Interviewer: The surface this binder covers lies on dimethyladenosine transferase from Gammaproteobacteria, possibly a single domain of it. The binder is a 73-residue minibinder.

Target sequence: MRLIPYKEKPYPVTDIAMLSRITSQAFNQRRKTLRNSLGGLLTAEDMLALDIDPTARAENISVEQYCKVANWLSSQQQHAE

Starting binder: SDKAVKIFVELNAYILILKLEQAGKPYTYDEVKAAIKEIAKESAKNEGIGPDDDEFYEKVEKHADAYLKKLLQ

Predicted starting complex, target first:
């Protein structure tokens, strides 16, 4: 059986490598809060601005929310001032 | 837990499919599912889950199937 590419992607991803990075980092430290596991990449304030609970664990946020974080981080690297 | 397995599987499946689409490579249900299971196997080693933990791998397969069936033709 062949899979069909998404007709309607669940959430756009602008940087697949960044999504992979944050997924690995969060789930390698899944016992910790996201503030702790991803704190080297973004702050708790950044997470709150993205509607992400920094006290949540890796399993507590959705695929869409991971995509938002990845896209936001990629945009910060491109627009860093 | 089942929720942790669900989100882990869904994220890795999405990442894998996006990478395959970017590379322009054809992919099948069985190929993507096998890759998800390999990623889960590596994660299980890091968490001390043995290769014969049937409950863990049943959850991985369940969530992989649920995700991938939405993409079938």
């Amino acid at each position: 059986m062949r899979l069909i590419p998404y007709k309607e992607k669940p959430y756009p991803v602008t940087d697949i490598a960044m999504l992979s990075r944050i997924t690995s980092q969060a789930f390698n430290q899944r016992r910790k809060t996201l503030r702790n596991s991803l704190g080297g990449l973004l702050t708790a304030e950044d997470m709150l601005a993205l509607d992400i609970d920094p006290t949540a664990r890796a399993e507590n946020i959705s695929v869409e929310q991971y995509c938002k974080v990845a896209n936001w981080l990629s945009s910060q690297q491109q627009h860093a001032e | 837990s089942d929720k942790a397995v669900k989100i882990f599987v869904e994220l890795n499946a999405y990442i894998l499919i996006l990478k395959l689409e970017q590379a322009g490579k054809p992919y099948t249900y069985d190929e993507v599912k096998a890759a998800i299971k390999e990623i889960a196997k590596e994660s299980a080693k890091n968490e001390g889950i043995g290769p014969d933990d049937d409950e863990f791998y049943e959850k991985v397969e369940k969530h992989a199937d649920a995700y991938l069936k939405k993409l079938l033709q």

What is that surface like?

Designer: It is a largely nonpolar patch of helices, bordered by charged residues and the target's N-terminal loop. The binder's first helix lies across the patch, while residues further along its chain meet the loop. All structures and binding outcomes here are computed predictions, not laboratory measurements. Each candidate is made from, and compared with, the best design so far, called the template.

Interviewer: Is the candidate with T28->W and L71->E predicted to bind more strongly?

Designer: No, it appears comparable, so the template stays. In the binder's loop, W28 rests on target M1 and R2, which threonine only grazes. In helix 3, E71 keeps target Y6 but loses leucine's contact with L3 and backbone hydrogen bond to I4. Gains and losses may cancel.

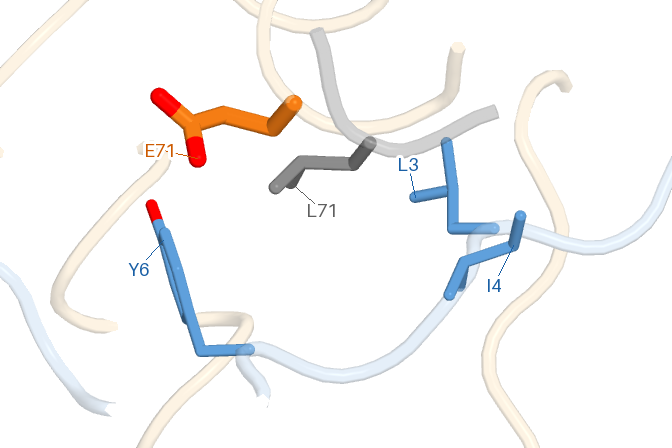
L71->E is shown with the old side chain gray, the new one orange, and target L3, I4 and Y6 blue. In every panel, a dashed line is a polar contact in that particular model; the text counts only contacts that most of the models share.

Interviewer: Could Y29->I weaken the interaction?

Designer: Unlikely; it is predicted to strengthen it, and this becomes the template. In helix 2, tyrosine touches target L3 and makes a backbone hydrogen bond with M1, whereas isoleucine sits against I4. Binder E21 also trades its salt bridge with target K9 for a hydrogen bond to Y6. The target's loop seems to settle differently, perhaps fitting better.

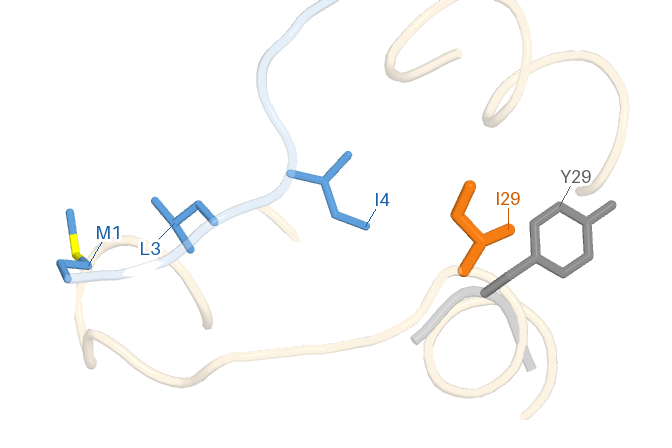
Y29->I is shown with target M1, L3 and I4.

Interviewer: Compared with the template, does E47->R improve binding?

Designer: No, predicted binding is on a par, and E47 stays. This helix 2 glutamate forms a salt bridge with target R30, and arginine puts a like charge there instead. That costs nothing evident, suggesting the pair contributes little.

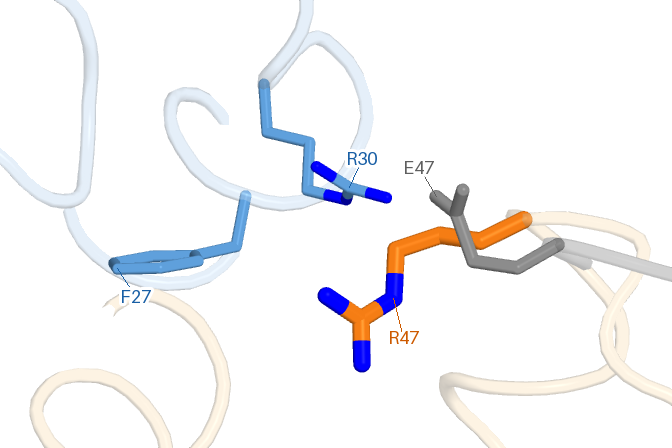
E47->R is shown with target F27 and R30.

Interviewer: Is Q22->G with L71->M bad news for binding?

Designer: Yes, the prediction is weaker, so neither is kept. Glycine removes helix 1's contact from Q22 to target I16. M71 keeps target P10 and gains K9, but loses Y6 and a backbone bond to E8. Binder E21 also loses its hydrogen bond to target Y6. Either change could be responsible.

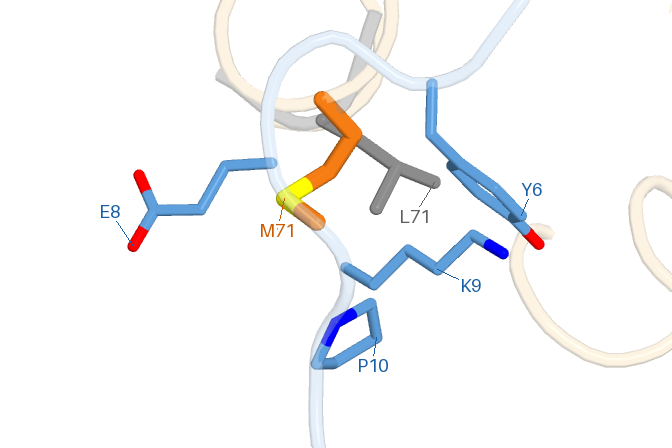
L71->M is shown with target Y6, E8, K9 and P10.

Interviewer: Rank G24->V with Y67->M against the template: which binds more strongly?

Designer: Neither; they are predicted to be equivalent, and the template stands. Binder loop position 24 makes no lasting contact with either side chain. In helix 3, methionine gives up only tyrosine's faint touch on target P10 and V63. Both positions look peripheral.

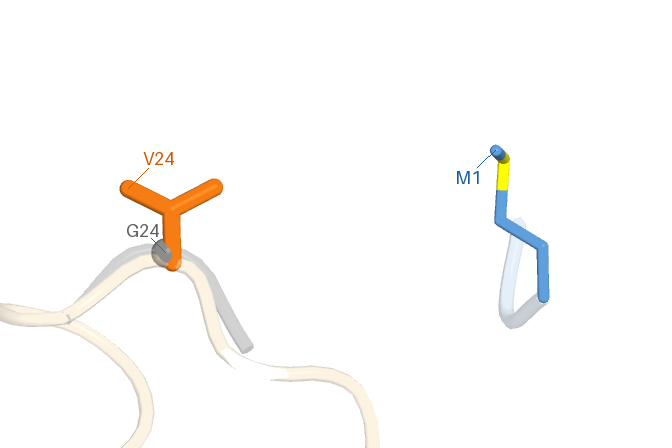
G24->V is shown with target M1.

Interviewer: Is L11->M worth synthesizing for tighter binding?

Designer: Probably not; computed binding is unchanged, so leucine stays. From helix 1, L11 nestles among target T23, V63 and Y66. Methionine keeps those contacts and reaches L19 too. A flexible nonpolar chain apparently suits this pocket about equally well.

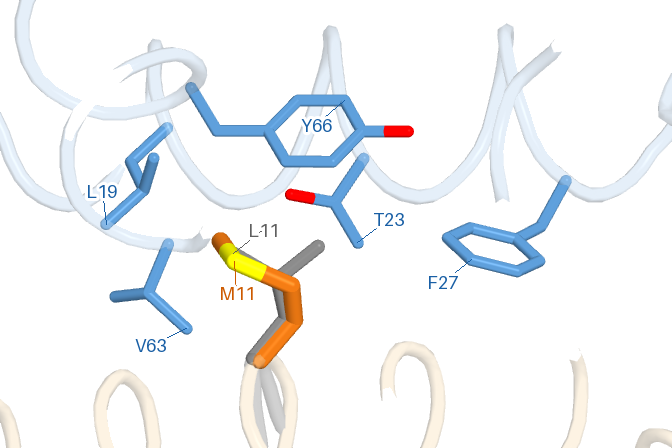
L11->M is shown with target L19, T23, F27, V63 and Y66.

Interviewer: Is F8->L with I15->W predicted to bind more strongly?

Designer: No, it appears to bind more weakly and is dropped. Both sit in helix 1. L8 still meets target F27, as phenylalanine does. But where I15 fits against target L19, S20 and T23, tryptophan only skims I16 and S20. Its bulk is a plausible cause, though the changes are not separated.

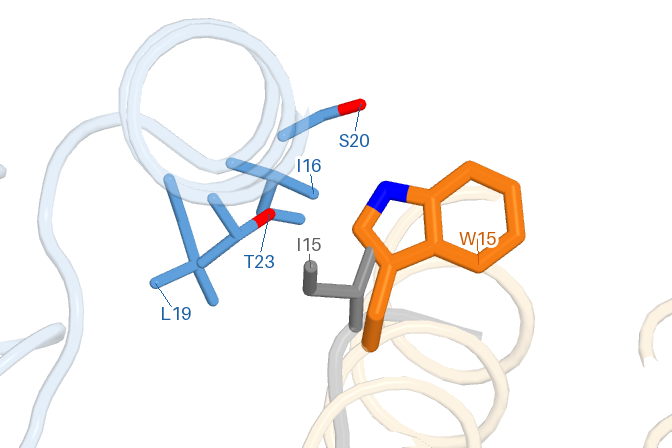
I15->W is shown with target I16, L19, S20 and T23.

Interviewer: Could I17->V with L72->F weaken the interaction?

Designer: Unlikely; it is expected to stay similar, and the template is unchanged. In helix 1, valine touches target Y6 just as isoleucine does. In helix 3, F72 adds target P5 to leucine's I4 and Y6, while binder Y14 loses Y6. The contacts seem merely redistributed.

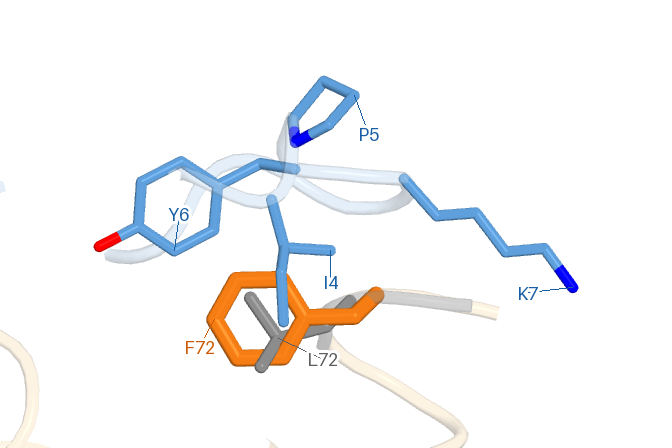
L72->F is shown with target I4, P5, Y6 and K7.

Interviewer: Does L11->F improve on the template?

Designer: No, predicted binding declines sharply, so L11 stays. No reliable bound arrangement emerges, leaving no new contacts to read. Since methionine is tolerated, I infer that a rigid ring cannot fit the space among target T23, V63 and Y66.

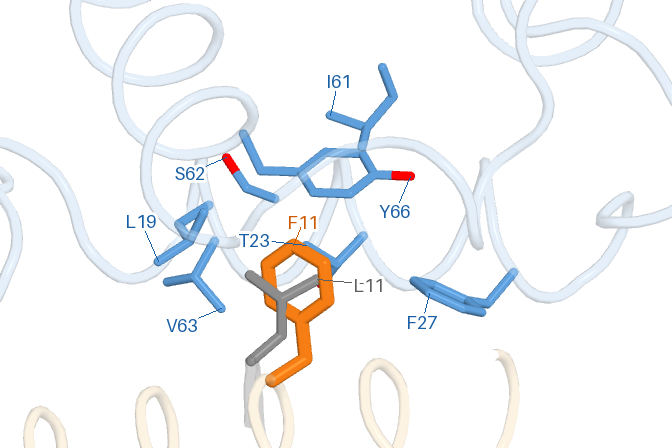
L11->F is shown with target residues including T23, F27, V63 and Y66.

Interviewer: Is L11->G bad news?

Designer: Yes, modelled binding is far weaker, and the change is discarded. Glycine loses target T23 and Y66 and hardly reaches V63. It probably leaves the pocket empty, and it may also loosen the binder's helix.

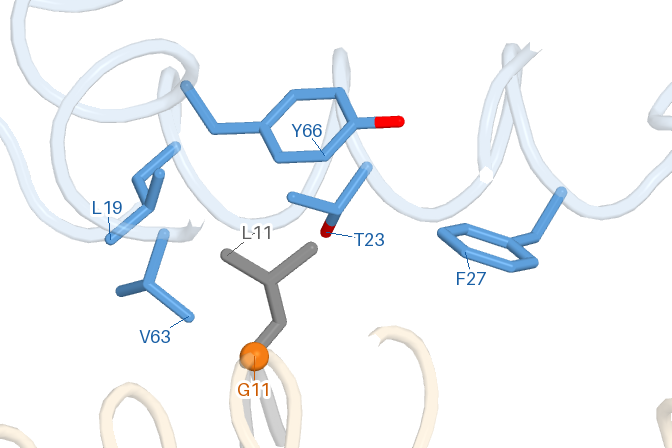
L11->G is shown with target L19, T23, F27, V63 and Y66.

Interviewer: Which binds more strongly, the template or E10->R with K19->M?

Designer: Neither; the predictions look equivalent, so the template holds. In helix 1, position 10 only brushes target V63 with either charge, and methionine lies against target I16 as lysine does. That contact may need only the hydrocarbon stretch that both offer.

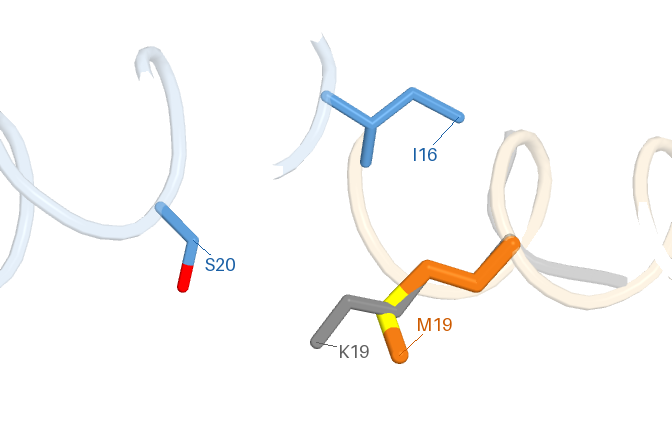
K19->M is shown with target I16 and S20.

Interviewer: If I want tighter binding, is K70->F worth making?

Designer: Probably not; predicted binding looks unchanged, and K70 stays. This helix 3 lysine grazes target K7 and E8. Phenylalanine leans on E8, but binder L71 loses target Y6. A charged loop residue probably offers an aromatic ring little reward.

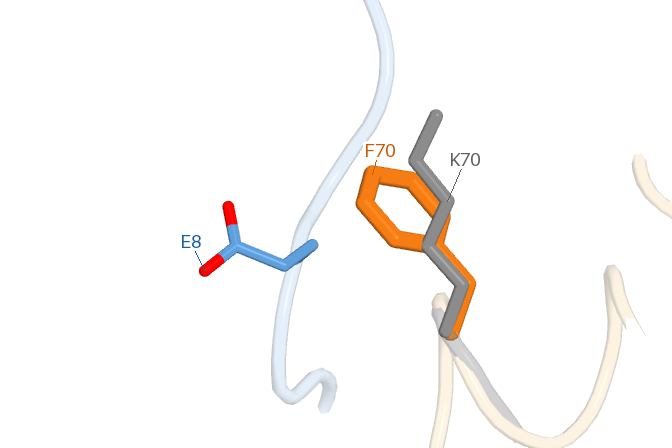
K70->F is shown with target E8.

Interviewer: Is L18->H predicted to bind more strongly?

Designer: No, it appears weaker, so leucine is retained. From helix 1, L18 covers target V13 and I16, while histidine keeps only I16. Binder E21, Q22 and Y27 lose contacts as well. A polar ring seems a poor match for these aliphatic side chains.

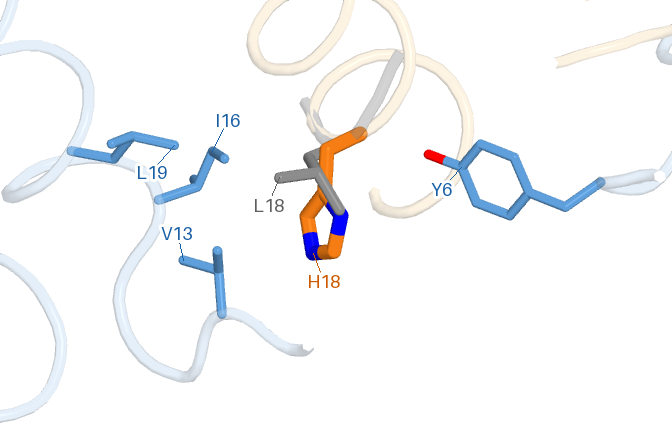
L18->H is shown with target Y6, V13, I16 and L19.

Interviewer: Could L11->R weaken the interaction?

Designer: Yes, it is predicted to weaken it greatly, and it is not kept. The binder cannot be placed with confidence, so contacts cannot show why. Presumably, burying a long, charged chain where leucine meets target T23, V63 and Y66 is too costly.

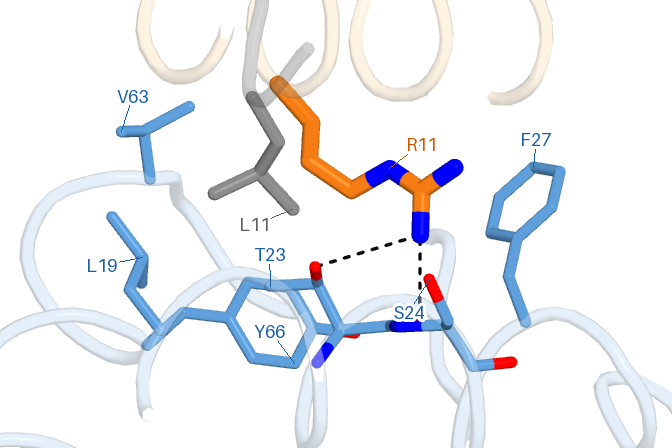
L11->R is shown with target residues including T23, F27, V63 and Y66.

Interviewer: Against the template, does K3->R with I7->R improve binding?

Designer: Yes, predicted binding improves, and both enter the template. Early in helix 1, R3 touches target E59 as lysine does. R7 keeps isoleucine's contacts with target F27 and E59, adds S62, and hydrogen-bonds to the backbone of I61. Binder L11 also gains target F27. Arginine's stem may preserve packing while its tip adds a bond, though this candidate alone cannot divide the credit.

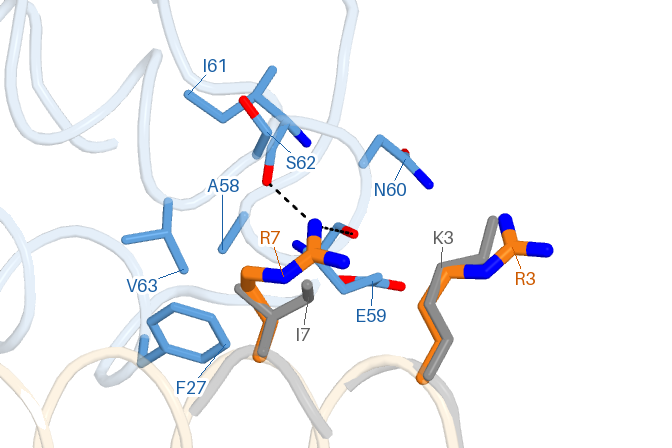
K3->R and I7->R are shown with target residues including F27, E59, I61 and S62.

Interviewer: Is I17->V with E21->D bad news for binding?

Designer: No, it is good news: predicted binding is stronger, and this becomes the template. In helix 1, position 17 shifts from target Y6 to K9. D21 still touches target Y6, but replaces glutamate's hydrogen bond to it and salt bridge to R2 with a salt bridge to K9. Binder L18 gains that lysine too. The shorter pair may accommodate it better, but neither change is seen alone.

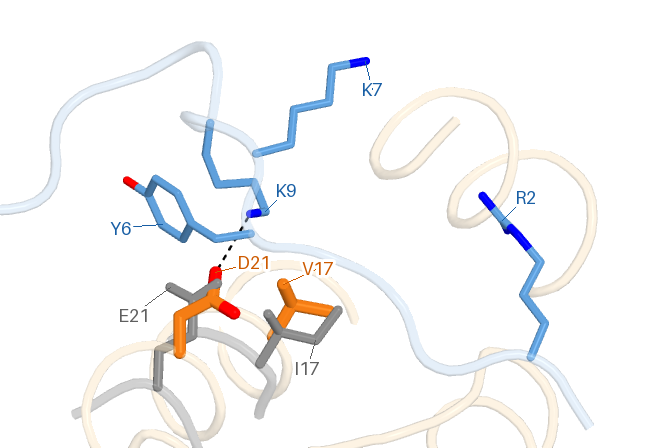
I17->V and E21->D are shown with target R2, Y6, K7 and K9.

Interviewer: Rank R3->A against the template: which is stronger?

Designer: Neither; computed binding is equivalent, and R3 stays. Alanine still touches target E59, so a positive charge here seems dispensable. That hints that binder R7 matters more in the earlier pair.

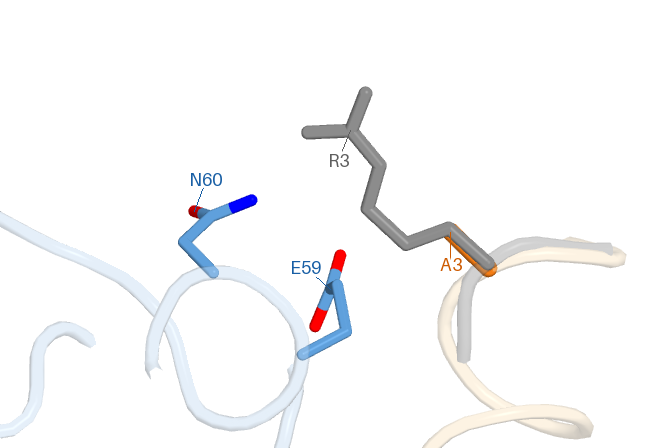
R3->A is shown with target E59 and N60.

Interviewer: Is Y27->L worth synthesizing for tighter binding?

Designer: No, it is predicted to bind far worse, so tyrosine stays. In the binder's loop, Y27 lies against target I4, and their backbones share a hydrogen bond. Leucine loses both interactions and only skims target R2, L3 and I4. Binder T28 loses target L3, and binder V17 and L71 lose target K9. The ring may hold the two loops in register.

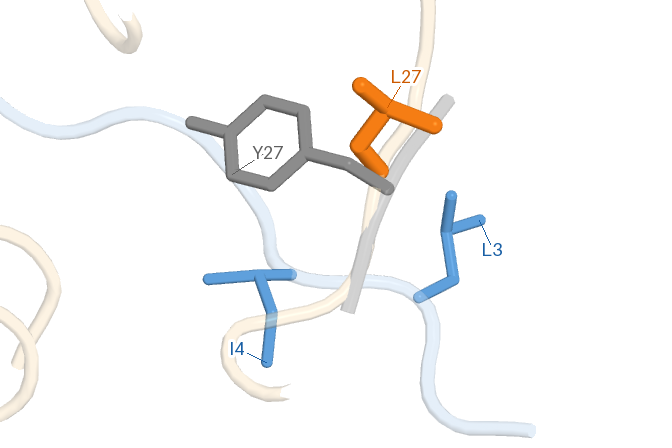
Y27->L is shown with target L3 and I4.

Interviewer: Which design comes out best overall?

Designer: The template carrying K3->R, I7->R, I17->V, E21->D and Y29->I. It is predicted to bind far better than the starting binder, and its interface is modelled with confidence.

Final binder: SDRAVKRFVELNAYILVLKLDQAGKPYTIDEVKAAIKEIAKESAKNEGIGPDDDEFYEKVEKHADAYLKKLLQ

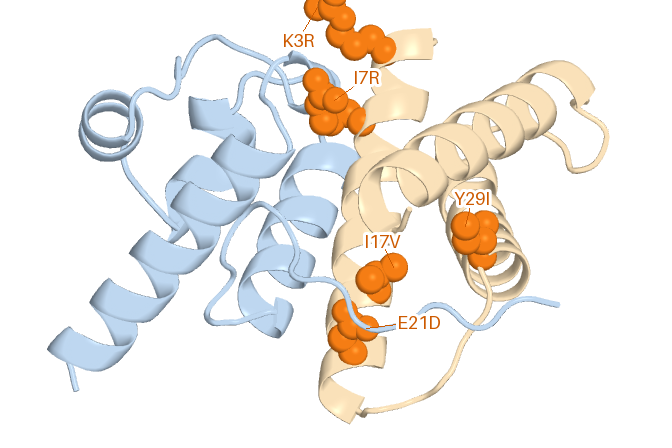
The whole final complex is shown with the target pale blue, the binder pale orange, and side chains that differ from the start as orange spheres.

Interviewer: What does this target want from a binder?

Designer: The predictions favor a first helix with a closely fitted nonpolar face. Binder position 11 wants leucine or methionine against target T23, V63 and Y66. Leucine suits position 18, over target V13 and I16, and isoleucine appears to suit position 15, against target L19, S20 and T23. Binder F8 and Y14 extend that face, though their individual worth is untested.

Around that core, they favor arginine at binder position 7, reaching the backbone of target I61, and the pairing of V17 and D21 beside target K9. Against target I4, they favor tyrosine at binder position 27 and isoleucine at 29.

They argue most strongly against phenylalanine, glycine or arginine at binder position 11 and leucine at 27. Histidine at 18 is also disfavored, as are the pairs F8->L with I15->W and Q22->G with L71->M. The substitutions seen at binder positions 10, 19, 24, 47, 67 and 70, like alanine at 3, make little predicted difference.